# Reading a nanobody interface on a Streptomyces peptidase inhibitor

The target was a Streptomyces protein of peptidase inhibitor family I36, possibly a single domain of it.

Target sequence: MKAKHLAAAAILSTIALTVGSAGTATADSPYDCTEGAACLYYNSGLNGASADDNGDNIDNYGTWKFSYTQSGAGGQNGYLQYVKNNAASISSGNDAGGYRVYYNSNYAGVYQTIGGNSWANLNSQLKNQNASGRHL

The binder was a nanobody, starting from this sequence: EVQLVESGGGLVQPGGSLRLSCAASGRTLSDDHFGWFRQAPGQEREFVALISSSGSRADYSDSAKGRFTISRDNAKNTVYLQMNSLKPEDTGVYFCAAFDLRRHRYDYWGQGTQVTVSS

Folding the sequences together gives this model.
Amino acid sequence: MKAKHLAAAAILSTIALTVGSAGTATADSPYDCTEGAACLYYNSGLNGASADDNGDNIDNYGTWKFSYTQSGAGGQNGYLQYVKNNAASISSGNDAGGYRVYYNSNYAGVYQTIGGNSWANLNSQLKNQNASGRHL
Amino acid sequence: EVQLVESGGGLVQPGGSLRLSCAASGRTLSDDHFGWFRQAPGQEREFVALISSSGSRADYSDSAKGRFTISRDNAKNTVYLQMNSLKPEDTGVYFCAAFDLRRHRYDYWGQGTQVTVSS
Repeated sequence: MKAKHLAAAAILSTIALTVGSAGTATADSPYDCTEGAACLYYNSGLNGASADDNGDNIDNYGTWKFSYTQSGAGGQNGYLQYVKNNAASISSGNDAGGYRVYYNSNYAGVYQTIGGNSWANLNSQLKNQNASGRHL
Repeated sequence: EVQLVESGGGLVQPGGSLRLSCAASGRTLSDDHFGWFRQAPGQEREFVALISSSGSRADYSDSAKGRFTISRDNAKNTVYLQMNSLKPEDTGVYFCAAFDLRRHRYDYWGQGTQVTVSS
């Protein structure tokens, strides 16, 4: 099982002590999620580090990293980890459709659909058990 | 200038109830999702509840489901957390936060209100 809470705590503690990484330790990445994209989050409630798909379908979350952080405690959780099996929530900006998160790569297995301009915590089948996603 | 101010915290016995409020100024709540987080001493802030900008969708942490209800009153620019059946493990500082829909992240946090559940 992924130890998201433990990793988050360790990352925050280390940032205060890390010399060469001060920029990632204390400030938000200067980043807005791409309009129309799906943004996946390491923690529930749209918290933790995030990954922006640029509006693209991603057939293997194992190629995709949480590359952005946010302010506040826990906003570094999961930074630079791969998204596969590590996402807990999602915000979907969408003009017409929605987004689907899948258990397996290549849009296979059980899935959860998130409507456009909406958000969700991933359900018990997909929280930290996710491998691909696509726009509808 | 954007400010979020929490209130309604206090000391309560196990099994009791509290209602937290988060009043926003300098920003219209209808443009944001709104969340409650909590932090016990020596612990990370943890997610408690989030409500969509329209108020049509809310979700909760596993520990809050069935006991807490998040709501919003956009006319009053205020978000609420009704906490029932409180337990000692609910003790902590409760923060509200605004999630910017365009930036897809939390931009604003309140200063917190203390909740203590003790017999």

The site on the target combined strands, carrying Tyr41, Ser91 and Asn117 to Asn121, with loops around Asp32, Leu46 and Gly72. Numbering runs sequentially along each chain, with no antibody scheme applied.

All structures and binding effects here were computed, not measured. Each variant was built on, and compared with, the best design so far, called the reference.

## 1. Phe34 to Met

Binder Phe34, in CDR1, had no stable contact with the target. The predicted effect of changing it to Met was that binding got neither stronger nor weaker. Met34 made no stable contact either, which probably explains the indifference, and the starting design remained the reference.

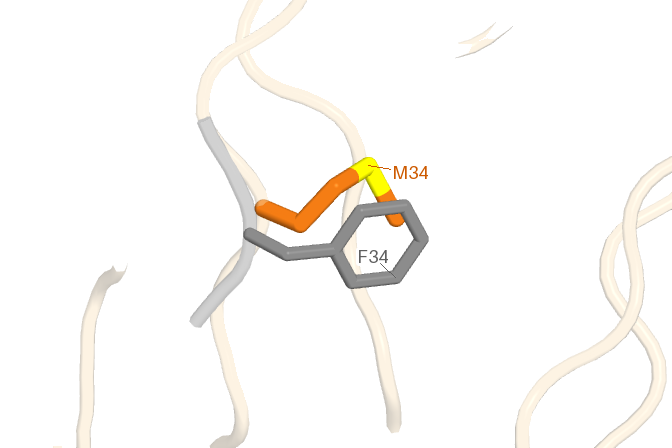
Phe34 to Met, old side chain gray and new orange, with no target residue (blue in other close-ups) near enough to draw. Each close-up shows one of several predicted models, with close polar atoms joined by dashes; some don't hold up in repeat predictions, and the text doesn't count them.

## 2. Leu50 to Tyr and Tyr106 to Asn

Leu50, in CDR2, lay against target Gly45, Leu46 and Trp119. Tyr106, in CDR3, covered target Gly45 to Asn47 and hydrogen-bonded to the Gly45 backbone, while its own backbone bonded to target Gln70 and Ser71.

What the pair did to predicted binding was weaken it severely. No reliable complex emerged. Crowding at position 50 or loss of the ring at 106 could each have been responsible.

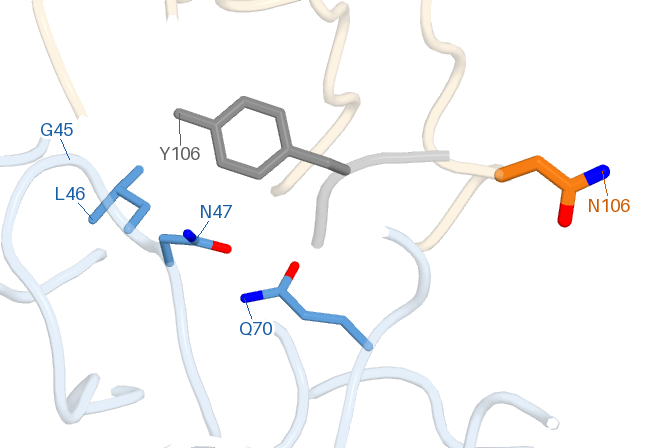
Tyr106 to Asn, overlaid on the earlier pose, with target Gly45, Leu46, Asn47 and Gln70.

## 3. Leu101 to Met

Leu101, in CDR3, had no consistent partner on the target. With Met introduced, predicted affinity rose sharply, and this variant became the reference.

Met101 only grazed target Ser91 and Asn117. Nearby, binder Arg102 reached target Glu35 and binder His104 bonded to the target's Thr34 backbone, although some other contacts lapsed. The flexible, unbranched methionine may have let CDR3 settle better, but its own contacts hardly explain so large a gain.

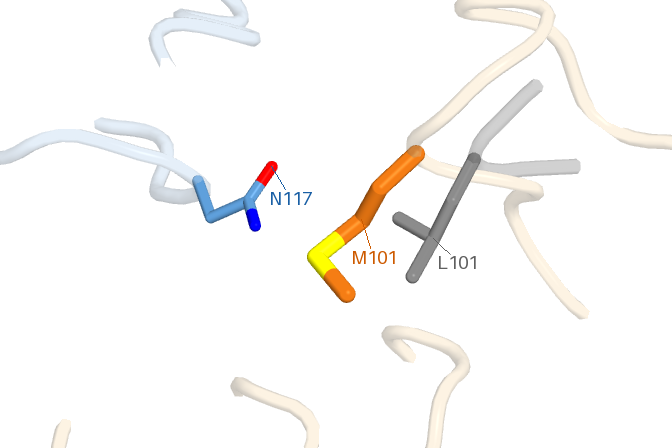
Leu101 to Met beside target Asn117.

## 4. Asp59 to Ile and Tyr106 to Thr

Asp59, in CDR2, touched target Trp119 and hydrogen-bonded to Asn121. Binder Tyr106 now rested on target Leu46 and Ala73, still bonded to Gly45.

The modelled complex held together far less tightly than the reference and had no dependable geometry. Isoleucine cannot make a side-chain hydrogen bond, and threonine lacks tyrosine's reach, so either change may have hurt.

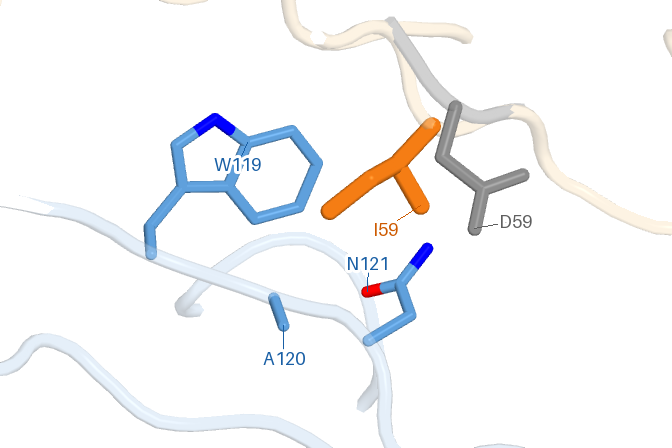
Asp59 to Ile, overlaid on the earlier pose, with target Trp119, Ala120 and Asn121.

## 5. Leu50 to Phe and Ser52 to Ala

In CDR2, Leu50 bridged target Gly45, Leu46 and Trp119, while Ser52 just brushed that tryptophan. Substituting Phe and Ala was predicted to make binding much weaker.

The binder could not be placed with confidence. A phenyl ring may be too bulky for leucine's space, though the missing serine hydroxyl could also have mattered.

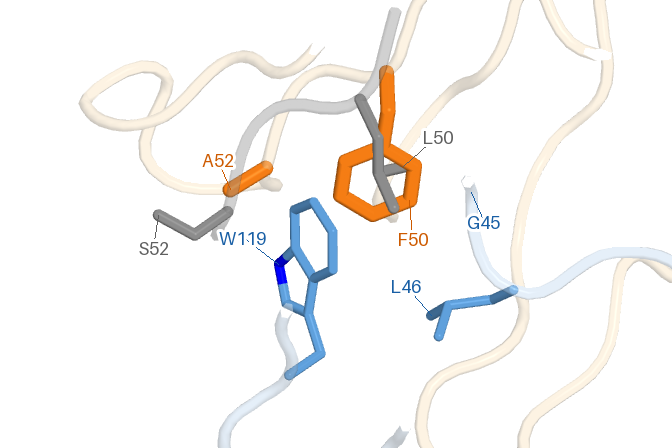
Leu50 to Phe and Ser52 to Ala, with target Gly45, Leu46 and Trp119.

## 6. Asp59 to Thr and Phe99 to Asp

Binder Asp59 met target Trp119 and Asn121, and Phe99, in CDR3, sat against target Tyr41, Leu46 and Ser91. What these substitutions did to computed binding was weaken it greatly.

There was no trustworthy pose to inspect. Burying a carboxylate beside a leucine would probably be costly, but that cost could not be separated from the change at position 59.

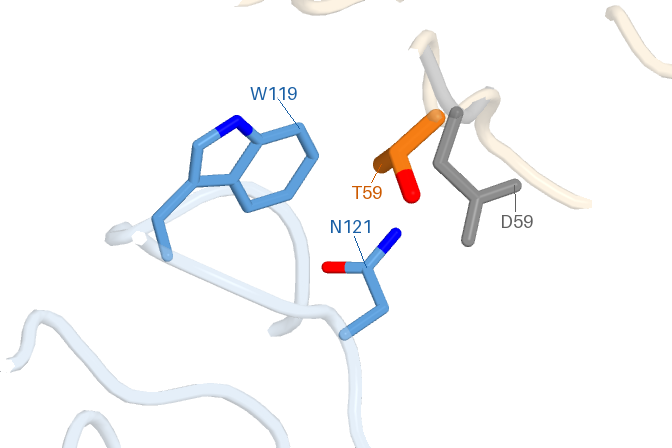
Asp59 to Thr, overlaid on the earlier pose, with target Trp119 and Asn121.

## 7. Arg102 to Trp and His104 to Thr

In CDR3, Arg102 touched target Glu35. Binder His104 nestled against target Cys33, Cys39 and Ser91, hydrogen-bonding to Ser91 and the backbones of Thr34 and Ala37. With Trp and Thr introduced, predicted affinity fell steeply.

The binder shifted, and Trp102 found no lasting partner. Thr104 kept only the contact with target Cys33 and a bond from its own backbone to target Tyr41. Losing histidine's polar network is a plausible cause, although neither substitution was tested alone.

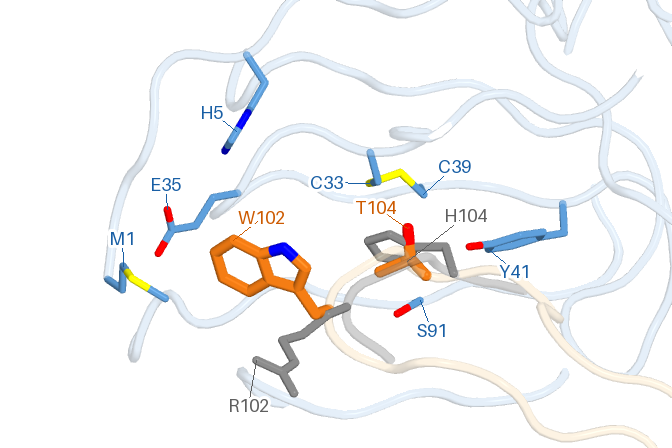
His104 to Thr and Arg102 to Trp, with target residues including Cys33, Glu35, Cys39, Tyr41 and Ser91.

## 8. His33 to Ser and Phe34 to Met

In CDR1, His33 leaned on target Trp119, while Phe34 had no regular target contact. The variant complex was predicted to bind more tightly than the reference, and both substitutions were carried forward.

Ser33 kept the contact with Trp119 and added a hydrogen bond to it, while binder Met101 settled against target Asn117 and Ser118. Met34 still had no partner and had been neutral earlier, so the small polar serine is the likelier contributor, though it was never isolated.

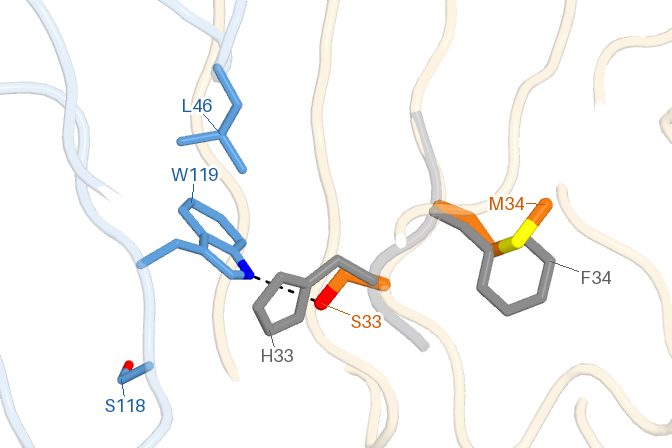
His33 to Ser and Phe34 to Met, with target Leu46, Ser118 and Trp119.

## 9. Asp32 to Tyr and Asp107 to Leu

Neither the binder's own Asp32, in CDR1, nor its Asp107, in CDR3, steadily touched the target. The predicted effect of replacing them with Tyr and Leu was that binding got stronger, and this became the reference.

Neither new residue engaged the target, but binder Arg103 and His104 gained hydrogen bonds to the backbones of target Cys33 and Ser91, respectively. The benefit was presumably indirect, perhaps through loop shape or reduced negative charge near an acidic target loop.

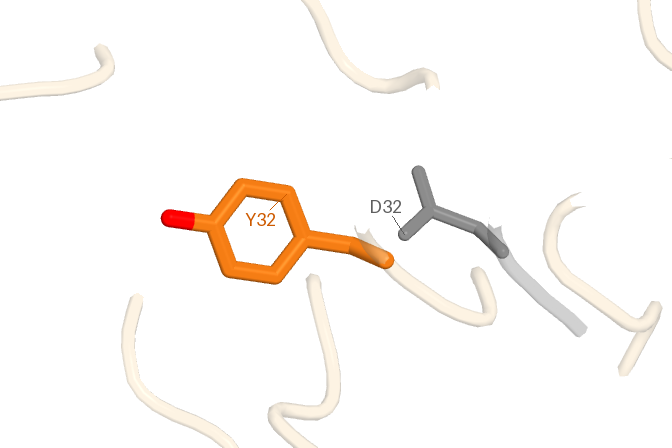
Binder Asp32 to Tyr, with no target residue close enough to draw.

## 10. Arg103 to Tyr

Arg103, in CDR3, formed a salt bridge with target Asp32 and a backbone-to-backbone hydrogen bond with Cys33. The change to Tyr left predicted binding about as it was, and it was not kept.

Tyr103 still lay against target Asp32 but lost both polar interactions. This suggests the salt bridge contributed little, as often happens where water competes for the charges.

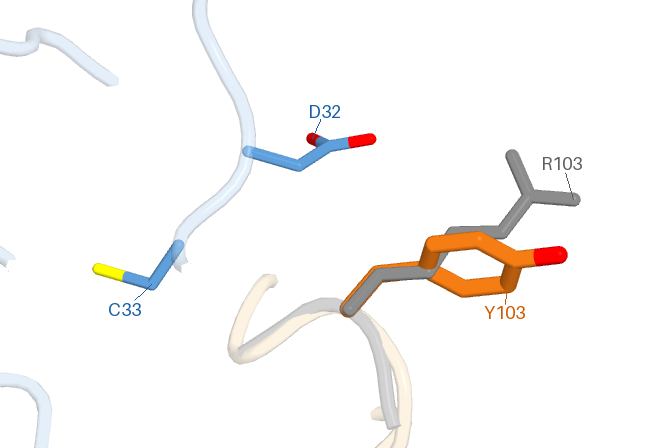
Arg103 to Tyr, with target Asp32 and Cys33.

## 11. Ser52 to Tyr and Arg57 to Met

Both CDR2 residues faced target Trp119: Ser52 skimmed it, while Arg57 lay against it and bonded to its backbone. With Tyr and Met introduced, modelled affinity fell.

Tyr52 took over both of arginine's interactions, and Met57 lost touch with the target. The contacts alone do not explain the drop, though fitting a large ring at position 52 may have introduced strain.

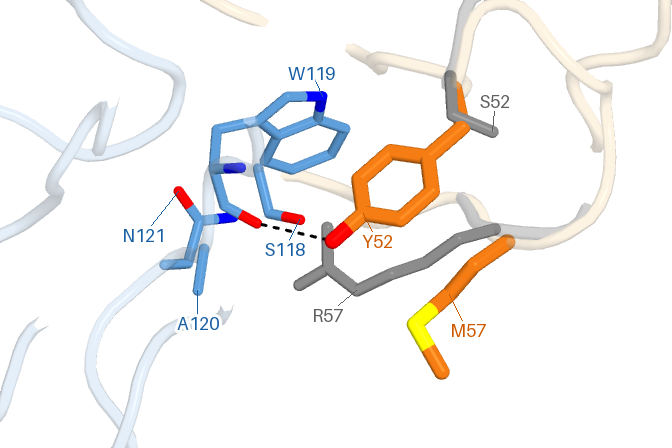
Ser52 to Tyr and Arg57 to Met, with target Ser118, Trp119, Ala120 and Asn121.

## 12. Phe99 to Ala and Arg103 to Phe

Binder Phe99 covered target Leu46 and Ser91, and binder Arg103 paired with target Asp32 and Cys33. The variant complex was expected to bind far less tightly than the reference.

Ala99 no longer reached the target, whereas Phe103 kept its position's contacts apart from the salt bridge. Since an aromatic residue at 103 had been tolerated alone, lost hydrophobic packing at 99 is the more probable cause.

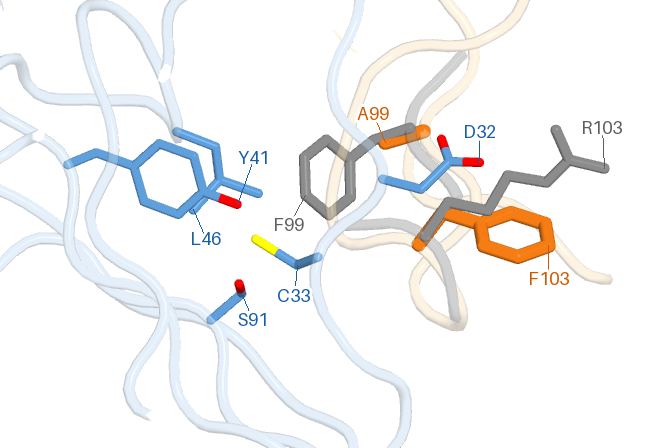
Phe99 to Ala and Arg103 to Phe, with target Asp32, Cys33, Tyr41, Leu46 and Ser91.

## 13. Arg103 to Pro and Tyr106 to Trp

Binder Arg103 engaged target Asp32 and Cys33, while binder Tyr106 bonded to the target's Gly45 backbone and touched Leu46 and Ala73. Together, Pro and Trp were predicted to weaken binding.

Pro103 retained the backbone bond without the salt bridge. Trp106 kept tyrosine's packing partners but bonded to the backbone of target Leu46 instead. The larger ring may have fitted imperfectly, or proline may have constrained the loop.

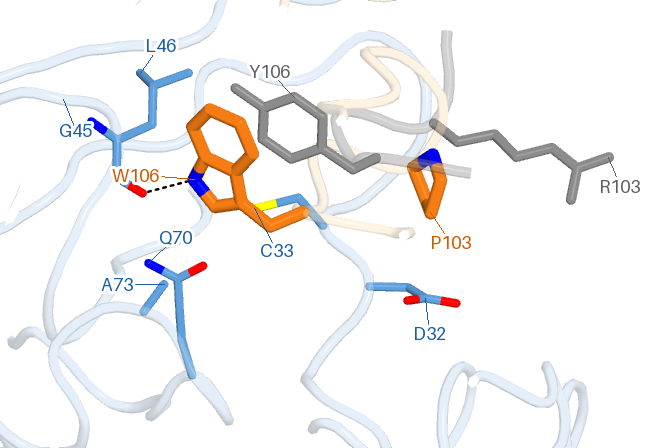
Arg103 to Pro and Tyr106 to Trp, with target Asp32, Cys33, Gly45, Leu46, Gln70 and Ala73.

## 14. Phe99 to Val and Arg105 to Trp

In CDR3, Phe99 rested on target Leu46 and Ser91, and Arg105 touched target Pro30 and formed a salt bridge with target Asp32. What the two substitutions did to predicted binding was weaken it drastically.

No convincing arrangement of the complex was found. Valine may be too short to replace the phenyl ring, consistent with the alanine variant, though the bulky tryptophan could share the blame.

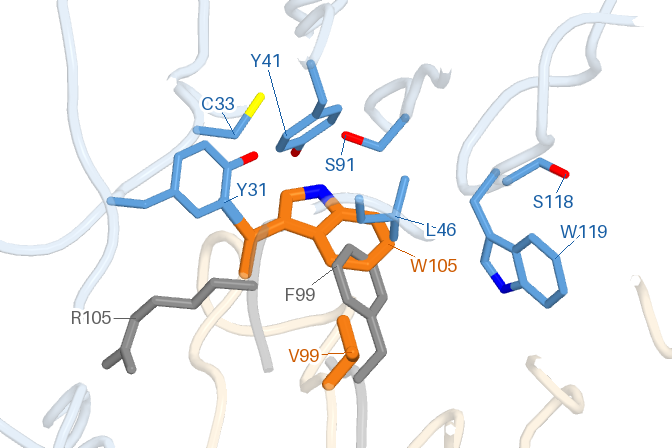
Phe99 to Val and Arg105 to Trp, with target residues including Tyr31, Tyr41, Leu46 and Ser91.

## 15. Arg57 to Leu and Arg105 to Val

Binder Arg57 bonded to the target's Trp119 backbone, and binder Arg105 met target Pro30 and Asp32. With Leu and Val introduced, computed affinity held roughly steady, and the reference stayed.

Leu57 still lay against Trp119, while Val105 made only glancing contacts and binder Phe99 picked up target Tyr41. Neither arginine's polar interaction appeared essential.

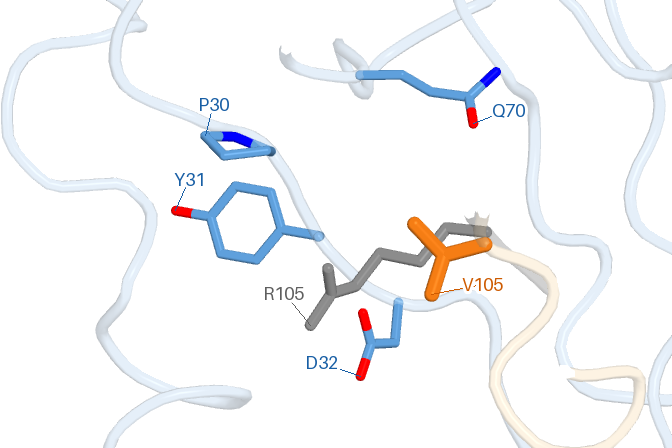
Arg105 to Val, with target Pro30, Tyr31, Asp32 and Gln70.

## 16. Leu50 to Ala

Binder Leu50 spanned target Leu46 and Trp119. The complex with the Ala variant was predicted to bind much less tightly than the reference.

Ala50 reached only Trp119, and binder Asp59 lost its hydrogen bond to target Asn121. The short side chain probably left a gap between two hydrophobic target residues. Together with the Tyr and Phe variants, this suggests a space sized for leucine.

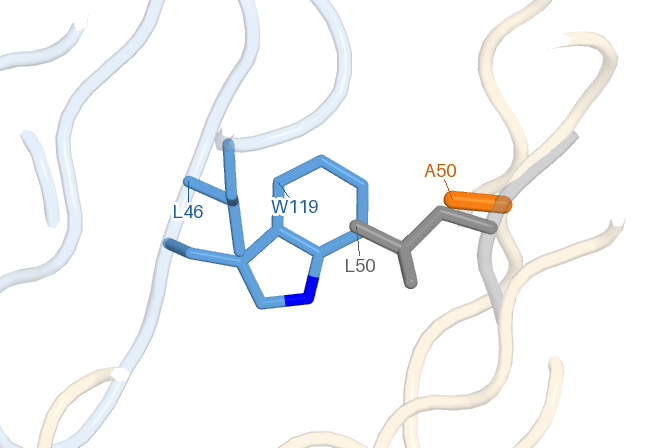
Leu50 to Ala, with target Leu46 and Trp119.

## 17. Tyr106 to His

Binder Tyr106 lay against target Leu46 and Ala73 and bonded to the Gly45 backbone. The computed effect of changing it to His was that binding got far weaker.

The pose moved, leaving His106 in faint contact with target Pro30 and Asp32, and the binder's framework residues Arg45 and Trp109 no longer pressed on target Gly72. The smaller, more polar ring probably could not supply both the packing and the hydrogen bond.

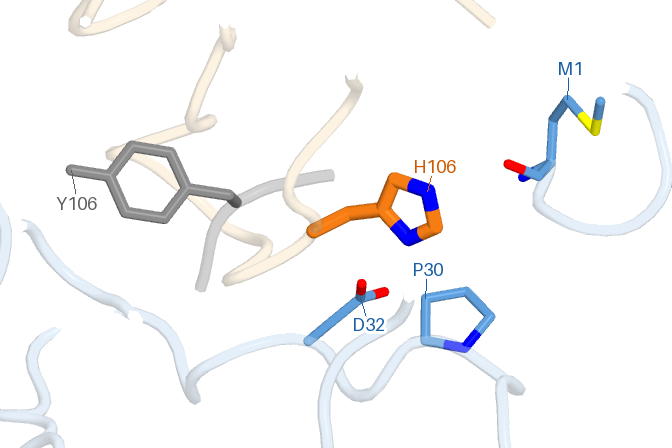
Tyr106 to His, with the old binder overlaid on the new pose, near target Met1, Pro30 and Asp32.

## 18. Arg57 to Lys and Arg105 to Met

Binder Arg57 touched and hydrogen-bonded to target Trp119, and binder Arg105 paired its charge with target Asp32. The substitutions left modelled binding essentially as it was and were not adopted.

Lys57 reproduced arginine's contacts, and Met105 touched target Asp32 without a salt bridge. Once again, charge pairing with that aspartate seemed dispensable.

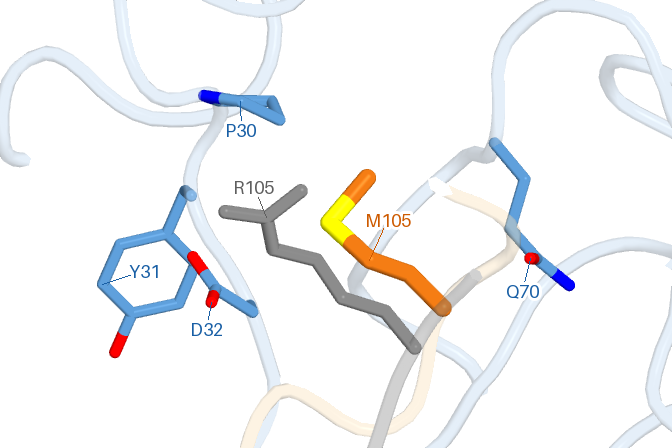
Arg105 to Met, with target Pro30, Tyr31, Asp32 and Gln70.

## What this target wants from a binder

The best design was variant 9, predicted to bind far better than the start, with a confidently modelled interface. It carried Asp32 to Tyr, His33 to Ser, Phe34 to Met, Leu101 to Met and Asp107 to Leu.

Final sequence: EVQLVESGGGLVQPGGSLRLSCAASGRTLSDYSMGWFRQAPGQEREFVALISSSGSRADYSDSAKGRFTISRDNAKNTVYLQMNSLKPEDTGVYFCAAFDMRRHRYLYWGQGTQVTVSS

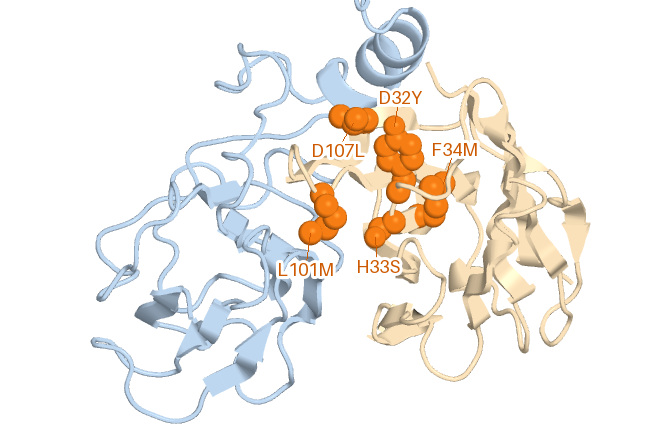
The final complex, target pale blue and binder pale orange, with side chains that differ from the start as orange spheres.

The predictions favored close hydrophobic packing around target Leu46 and Trp119. The clearest needs were a medium-sized aliphatic leucine at binder position 50 and a tyrosine at 106, whose ring packed while it hydrogen-bonded to the target backbone. Paired substitutions also supported keeping aromatic Phe99, hydrogen-bonding His104 and, less certainly, Asp59.

Around that core, the models preferred flexible Met at binder position 101, small polar Ser33 alongside Met34, and Tyr32 with Leu107 in place of two aspartates. Positions 57, 103 and 105 accepted uncharged side chains without a predicted gain.

The predictions argued against shrinking binder residues 50, 99, 104 or 106, placing an aromatic ring at 50 or a charge at 99, and counting on any one salt bridge to target Asp32 for affinity.